# An antibody Fv against a Chlorobiaceae carrier domain

The target is a carrier domain-containing protein from Chlorobiaceae, and the sequence used here may be just one domain of it.

Target: MASLSKDEIREQLLRYLDETFPLFDPEAPDDTPMTEHGVDSLGTTNIVVHLEQRYLIRIDDSEITRANLGSVGALANFLDAKLNA

Starting Fv: VH: EVQLQESGPSLVKPSQTLSLTCSVTGDSITSGHWSWIRKFPGNKLEYMGYINSIGNTYYHPSLKSRISITRDTSKNQYYLQLNSVTTEDTATYYCASPRHMVWGAGTTVTVSS VL: DIVLTQSPATLSVTPGDSVSLSCRASQSVETILHWYQQKSHESPRLLIKYASKLESGIPSRFSGSGSGTDFTLSINSVETEDFGMYFCQQLFELPFTFGGGTKLEIK

Here is the predicted structure of the unmutated complex.
């Protein structure tokens, strides 16, 4: 199985967010804050659980930050680093 | 520009099933969430539910036993079915897109003998 | 369910007056609250999204403020086309809910 590229990671994230969050806009800029997609604290927890299960990774509480999880771009960068380190 | 248009009967008898169609232009219903909302006499608005990009649904708990939202992606349409209607279901019904924040023109349905 | 309470129920004004409409939530909705205008026999028209962001094409005399539980829609110098119903909607938590509306009418 070839490793996932960052573009593939981004596309998988967009599909998950689009199906999960009613206010999510997949055409918004990637630096758009998740709060402007209507994602609250429960939604952030949903994202973390999804990423851990989908990609078989562990996300420590210290990694739950706006810099890592606060936008599509942040999520894609974070997940790319986790999977391809 | 995304546009939504409701169609269906204006009169339904009690105990029957209310069936409405939303026709969507300007975007594909295979992306986003697609909603039904109704406005009762007296201007009370109720969010009824949605169908998402992959066909999964959410229904307002008070309607869960009676409501069905479905779609036909080849026609870019989604549908409302509300079973066992009573006069309390008399309302103007709107389809809407939360993401685009647009509503259809609405269709008034009266439930009467 | 999150209850949105709009006040006043009716607001009678003369064109040129400046007004404020209130929407209060029973619990915090952060800034995930929209304001709509609805005139008779028309669909709702989005005015303000996310509490304070003016929708494209809406006159700048409309503005929104607030976060958490208290929200305000302001109209500076009401014009004759502004008369109608105004609704707030929260999209923070399902089921999404609406306020009971404020009717803006000519005095």
């Amino acid at each position: 199985m070839a490793s996932l590229s960052k573009d593939e990671i981004r596309e998988q994230l967009l599909r998950y967010l689009d199906e999960t969050f009613p206010l999510f806009d997949p055409e918004a800029p990637d630096d758009t804050p998740m709060t402007e997609h209507g994602v609250d604290s429960l939604g952030t927890t949903n994202i973390v659980v999804h990423l851990e299960q989908r990609y078989l990774i562990r996300i420590d509480d210290s990694e739950i930050t706006r810099a890592n999880l606060g936008s599509v771009g942040a999520l894609a960068n974070f997940l790319d680093a986790k999977l391809n380190a | 520009e995304v546009q939504l248009q409701e169609s269906g009967p204006s009169l339904v008898k009690p105990s029957q099933t209310l069936s409405l169609t939303c026709s969507v232009t300007g975007d594909s219903i295979t992306s986003g969430h697609w909603s039904w909302i109704r406005k009762f006499p007296g201007n009370k608005l109720e969010y009824m539910g949605y169908i998402n990009s992959i066909g999964n649904t959410y229904y307002h708990p008070s309607l869960k036993s009676r409501i069905s939202i479905t779609r036909d992606t080849s026609k870019n349409q989604y549908y409302l079915q509300l079973n066992s209607v009573t006069t309390e279901d008399t309302a103007t019904y709107y389809c809407a897109s939360p993401r685009h924040m647009v509503w259809g023109a609405g269709t008034t349905v009266t439930v009467s003998s | 369910d999150i209850v949105l309470t709009q006040s006043p129920a009716t607001l009678s004004v003369t064109p040129g007056d400046s007004v404020s409409l209130s929407c209060r939530a029973s619990q915090s909705v952060e800034t995930i609250l929209h304001w709509y205008q609805q005139k008779s026999h028309e669909s709702p028209r989005l005015l303000i999204k996310y509490a304070s962001k003016l929708e494209s094409g809406i006159p700048s005399r409309f503005s929104g403020s607030g976060s958490g539980t208290d929200f305000t829609l302001s109209i500076n110098s009401v014009e004759t086309e502004d008369f109608g119903m105004y609704f707030c909607q929260q999209l923070f938590e399902l089921p999404f809910t609406f306020g009971g509306g404020t009717k803006l009418e000519i005095k």

The site runs from helical Asp18, Glu19 and Thr20 into a loop spanning Phe21 to Pro26, with a second patch around Glu36, Gly38 and Asp40. All structures and binding outcomes here are computed, and none has been measured.

Antibody residues are marked VH or VL, and all others belong to the target. Numbering is sequential along each chain. Each trial makes one edit to the parent sequence, meaning the best design up to that point.

## CDR-L3 at Leu23

Trial 1 makes VL p.Leu91Tyr, replacing a leucine that packs against Leu23. The complex with this variant is predicted to bind more tightly than the parent sequence, and the edit is carried forward. The tyrosine keeps that contact, perhaps giving Leu23 a broader surface to rest on. Nearby, VL Tyr50 gains a hydrogen bond to the Gly38 backbone, and VH Arg99 trades contact with Asp25 for Leu23.

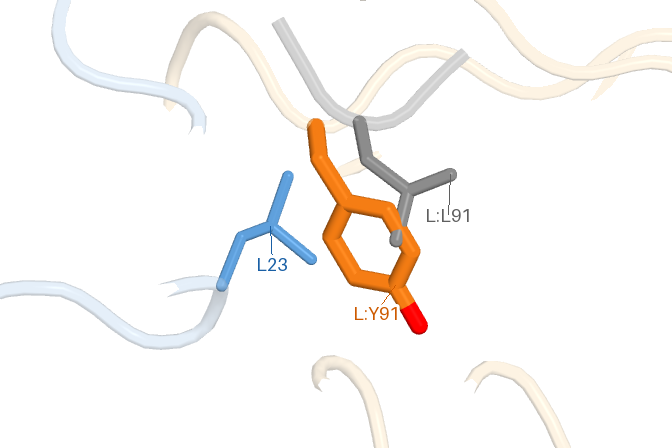
VL p.Leu91Tyr beside Leu23, with the old side chain gray, the new one orange and target residues blue, as in all close-ups. The close-ups each come from a single predicted structure, whose polar contacts are dashed; the text goes by what most predictions agree on, which may be fewer bonds.

## CDR-H1 and CDR-H2 around Glu19

Trial 2, VH p.His33Tyr, changes a histidine lying against Glu19 and Pro22. The predicted interaction is essentially unaffected, so the parent sequence stands. Tyrosine hydrogen-bonds to the backbone of Glu19 and Thr20 and packs along Glu19 to Pro22, but the added contacts bring no clear advantage.

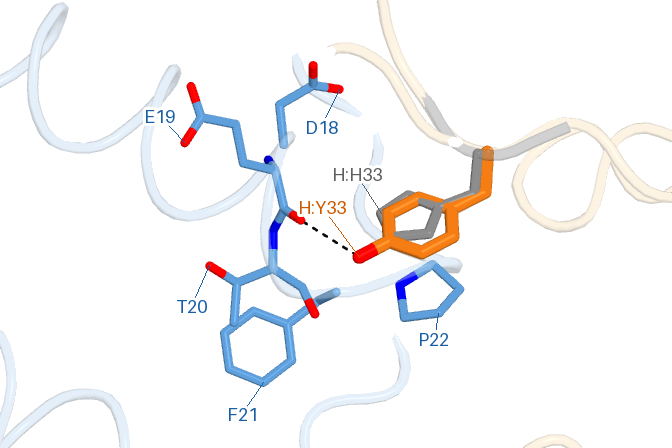
VH p.His33Tyr with target residues Asp18 to Pro22.

Trial 3 puts VH p.His33Val at the same contact with Glu19 and Pro22. The prediction: a much worse binder. No reliable pose emerges. Valine is short and branched, and probably cannot replace a flat, polar ring against this stretch.

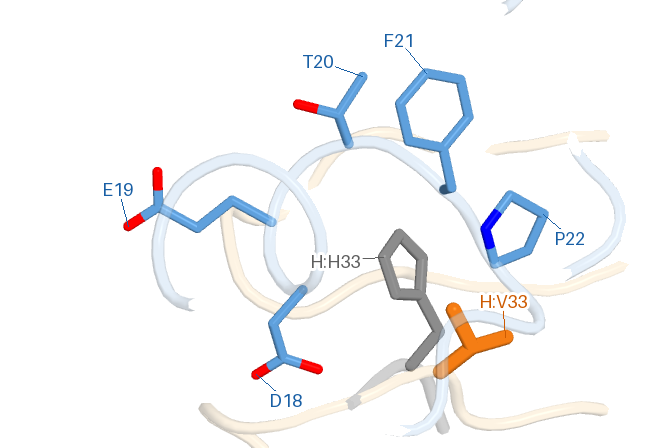
VH p.His33Val with target residues Asp18 to Pro22.

Trial 4, VH p.Asn52Gly, replaces an asparagine that hydrogen-bonds to the Glu19 backbone. The modelled complex binds far less tightly than the parent sequence and has no dependable geometry. Glycine removes the bonding side chain and may also loosen CDR-H2.

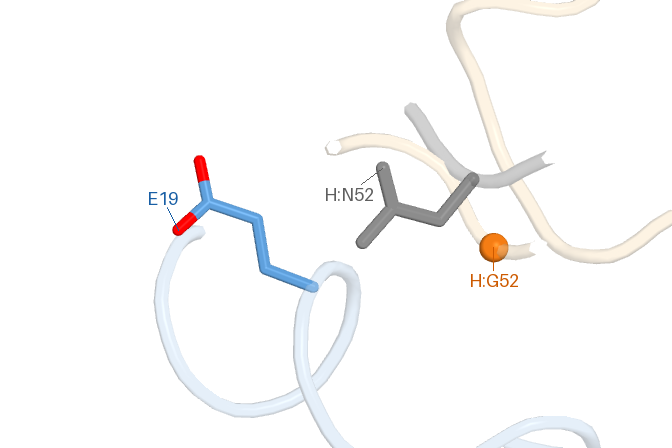
VH p.Asn52Gly beside Glu19.

Trial 5 makes VH p.Ile54Phe, where isoleucine rests on Glu19. The computed interaction suffers badly, and the antibody cannot be placed with confidence. Both side chains are hydrophobic, so the ring's size or shape is the likelier difficulty.

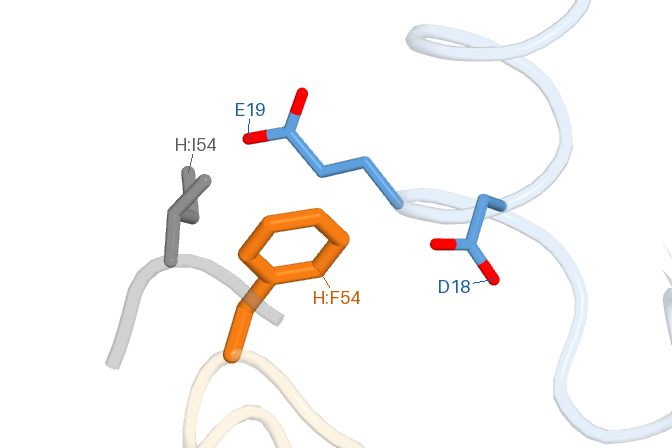
VH p.Ile54Phe near Asp18 and Glu19.

Trial 6, VH p.His33Asp, returns to the histidine touching Glu19 and Pro22. The predicted result is a far worse binder, with no settled pose. Aspartate gives up the ring and would bring a negative charge near Asp18 and Glu19, which plausibly repel it.

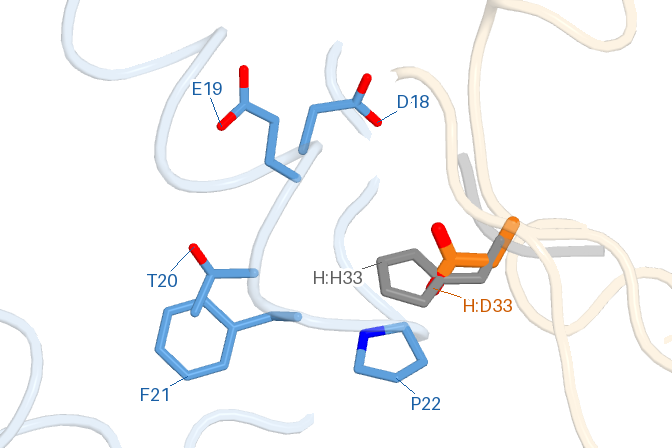
VH p.His33Asp laid onto the parent's pose, with Asp18 to Pro22.

## CDR-L3 and CDR-H3 along the Pro22 loop and at Asp40

Trial 7 makes VL p.Tyr91Trp at the tyrosine covering Leu23. This complex is expected to bind about as tightly as the parent sequence, and tyrosine stays. Tryptophan also packs on Leu23, while VH His33 picks up Thr20. There seems to be room for a larger ring, but little to gain from it.

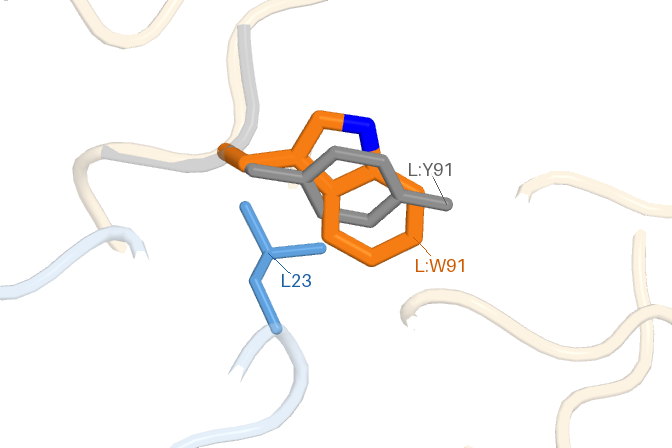
VL p.Tyr91Trp beside Leu23.

Trial 8, VH p.Arg99Val, replaces an arginine that forms a salt bridge with Asp18 and lies against Leu23, Phe24 and Pro26. The modelled interaction suffers severely, leaving no trustworthy pose. Valine has neither the charge to pair with Asp18 nor the length to follow the loop, and both losses may matter.

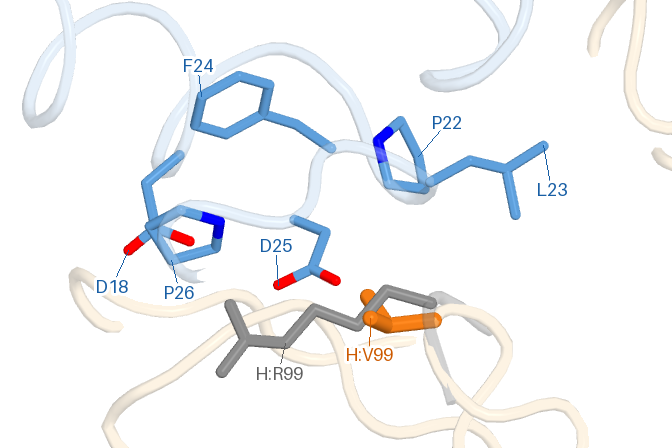
VH p.Arg99Val laid onto the parent's pose, with Asp18 and Pro22 to Pro26.

Trial 9 makes VL p.Phe92His, where phenylalanine presses on Asp40. The prediction: a better binder, which becomes the parent sequence. Histidine hydrogen-bonds to Asp40 and packs against Leu42, and a polar ring probably suits the carboxylate better than a purely hydrophobic one. Elsewhere, VH His33 reaches Thr20, and VH Arg99 regains Asp25 and forms a backbone-to-backbone hydrogen bond with Pro22.

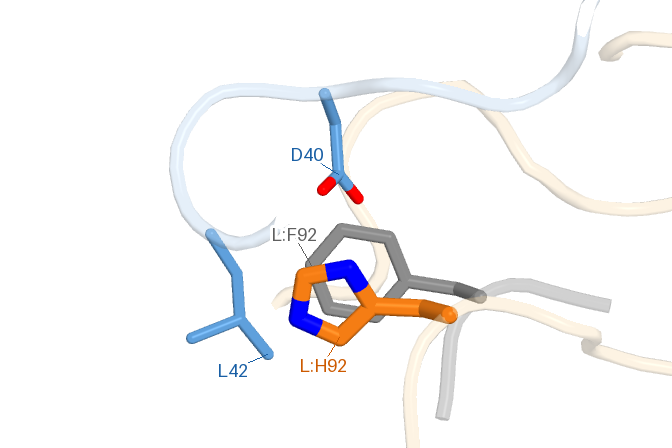
VL p.Phe92His with Asp40 and Leu42.

Trial 10, VL p.Tyr91His, changes the neighbouring tyrosine on Leu23. The complex is computed to bind far less tightly than the parent sequence, and its arrangement is uncertain. The smaller, more polar ring is presumably a poor cover for a leucine.

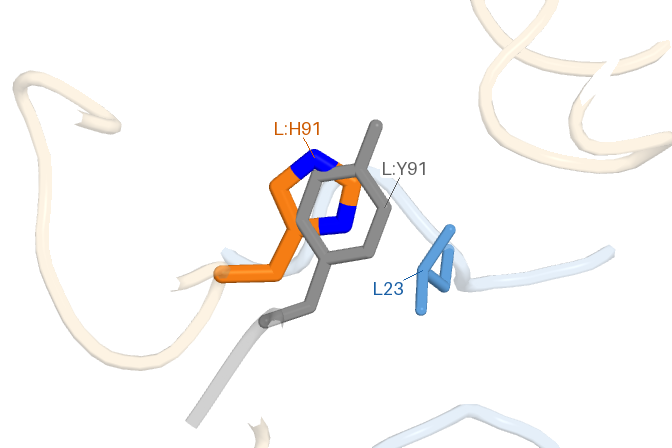
VL p.Tyr91His beside Leu23.

## The Asp18 to Leu23 stretch

Trial 11 applies VH p.Asn52Gly to the parent sequence that now carries VL His92, again replacing the hydrogen-bond partner of the Glu19 backbone. The predicted interaction suffers greatly, with no credible pose. The same result in two backgrounds suggests that the asparagine helps hold CDR-H2 on the target.

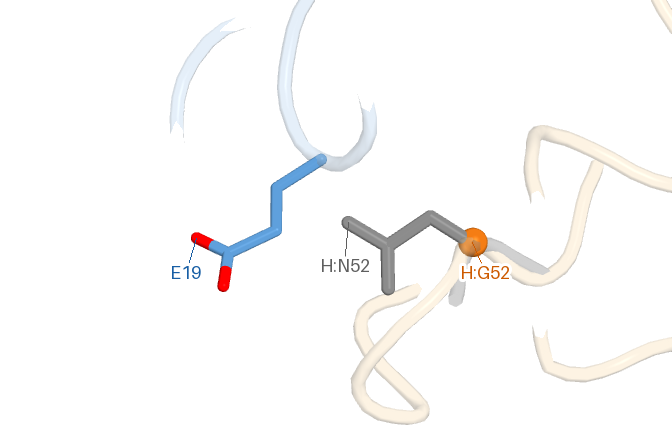
VH p.Asn52Gly laid onto the parent's pose, beside Glu19.

Trial 12 revisits VH p.His33Tyr. In this parent sequence, the histidine hydrogen-bonds to the Glu19 backbone and packs along Glu19 to Pro22. The prediction: a much worse binder, lacking a reliable pose. The edit was neutral before VL His92 arrived, so its effect appears to depend on the background. Histidine may now sit too snugly for a longer ring to replace it.

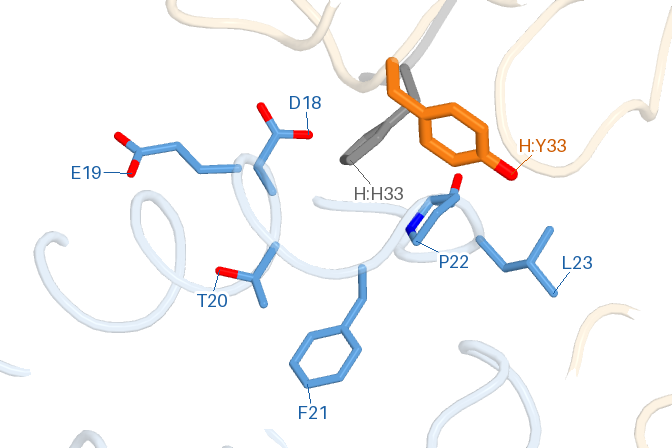
VH p.His33Tyr laid onto the parent's pose, with Asp18 to Leu23.

Trial 13 makes VL p.Tyr91Lys at the contact with Leu23. The modelled complex binds far less tightly than the parent sequence and finds no convincing orientation. Although the target is acidic, the partner here is a leucine, where a flexible, charged side chain is probably costly to bury.

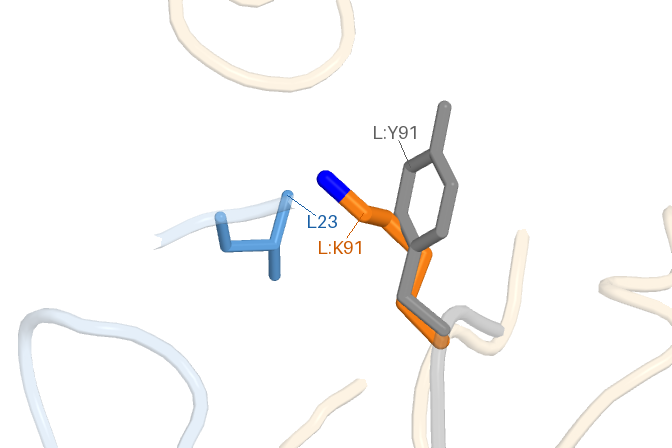
VL p.Tyr91Lys laid onto the parent's pose, beside Leu23.

Trial 14, VH p.Ser31Tyr, replaces a serine hydrogen-bonded to Asp18. The computed interaction is largely unaffected, and the edit is not kept. Tyrosine only grazes Asp18, and VH Arg99 loses contact with Asp25. However, VH Ser53 now hydrogen-bonds to Asp18, which may compensate.

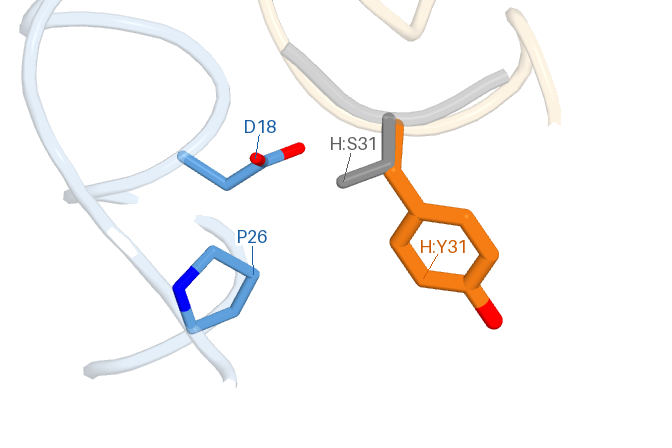
VH p.Ser31Tyr with Asp18 and Pro26.

## CDR-L2 at Glu36

Trial 15 makes VL p.Tyr50Leu. The tyrosine packs on Leu23, Glu36 and Gly38 and hydrogen-bonds to the backbone of the latter two. The predicted result is a better binder, adopted as the parent sequence. Leucine keeps only the packing against Glu36, so the contacts do not explain the gain. One possibility is that the smaller side chain relieves crowding.

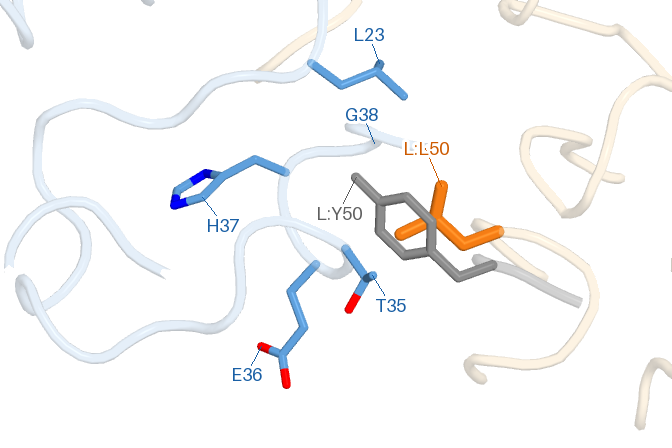
VL p.Tyr50Leu with Leu23 and Thr35 to Gly38.

## The VH loops around Pro22

Trial 16, VH p.Pro98Ile, changes a CDR-H3 proline that sits against Pro22. This complex is expected to bind less tightly than the parent sequence. Isoleucine touches both Pro22 and Leu23, and VH Arg99 also reaches Leu23. But VH Arg99 loses its backbone hydrogen bond with Pro22, and VH His33 loses Thr20 and Phe21. Proline's rigidity may keep these neighbours in position.

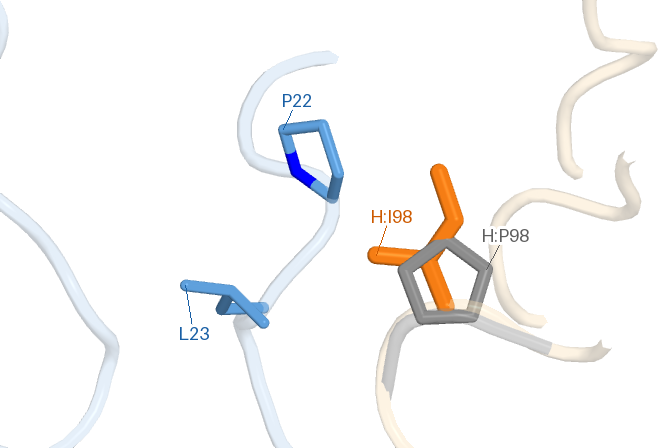
VH p.Pro98Ile with Pro22 and Leu23.

Trial 17 makes VH p.His33Asp in the current parent sequence, where histidine still bonds to the Glu19 backbone and lines Glu19 to Pro22. The predicted interaction suffers. The antibody adopts a different pose, with the aspartate hydrogen-bonding to and packing against Gln53. As in trial 6, a carboxylate seems ill suited to the original acidic site.

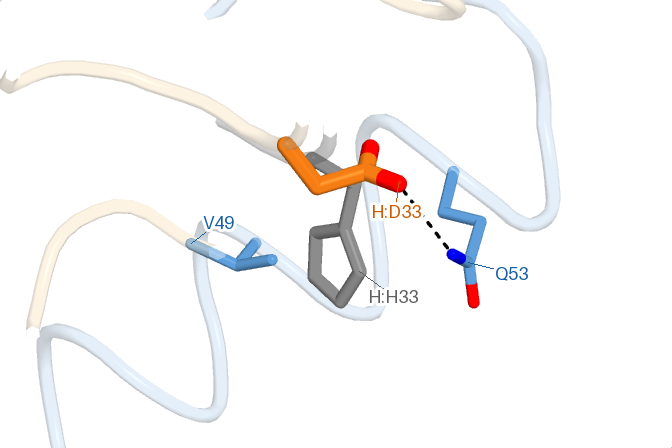
VH p.His33Asp near Val49 and Gln53, with the old binder laid onto the new pose.

## What the target asks of a binder

The best design comes from trial 15 and carries VL p.Tyr50Leu, p.Leu91Tyr and p.Phe92His, with VH unchanged. It is predicted to bind far better than the starting Fv, through a confidently modelled interface.

Best design: VH: EVQLQESGPSLVKPSQTLSLTCSVTGDSITSGHWSWIRKFPGNKLEYMGYINSIGNTYYHPSLKSRISITRDTSKNQYYLQLNSVTTEDTATYYCASPRHMVWGAGTTVTVSS VL: DIVLTQSPATLSVTPGDSVSLSCRASQSVETILHWYQQKSHESPRLLIKLASKLESGIPSRFSGSGSGTDFTLSINSVETEDFGMYFCQQYHELPFTFGGGTKLEIK

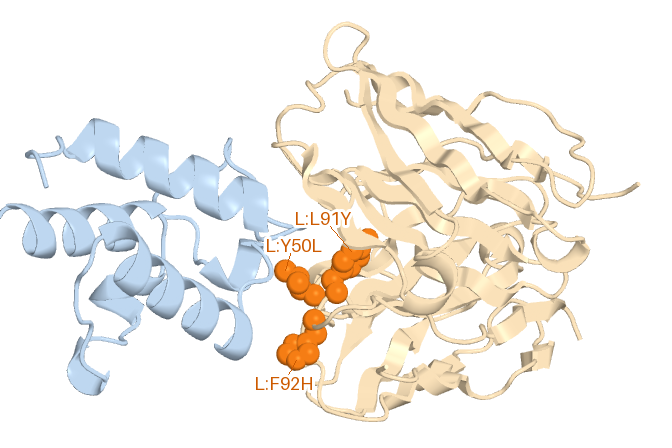
The whole final complex, with the target pale blue, the binder pale orange and side chains that differ from the start as orange spheres.

On VH, the predictions favor keeping the residues that hold Asp18 to Pro26. VH Arg99 supplies a long, positive side chain for Asp18 and the loop, beside rigid VH Pro98. VH His33 offers a compact polar ring along Glu19 to Pro22, VH Asn52 bonds to the Glu19 backbone, and VH Ile54 provides aliphatic packing on Glu19. VH position 31 appears more forgiving.

On VL, they favor a large aromatic at position 91 over Leu23, a hydrogen-bonding histidine at 92 for Asp40, and leucine over tyrosine at 50 beside Glu36. VL Lys53 forms a salt bridge with Glu36, and VL Phe96 packs on Pro22. VL Glu30 hydrogen-bonds to Ser41 but lies close to the like charge of Asp40. None of these three was varied.

The predictions argue against valine, aspartate or tyrosine at VH 33, glycine at VH 52, phenylalanine at VH 54, isoleucine at VH 98, valine at VH 99, and histidine or lysine at VL 91. More broadly, they favor matching each side chain to its immediate partner, since extra contacts alone do not reliably improve computed binding.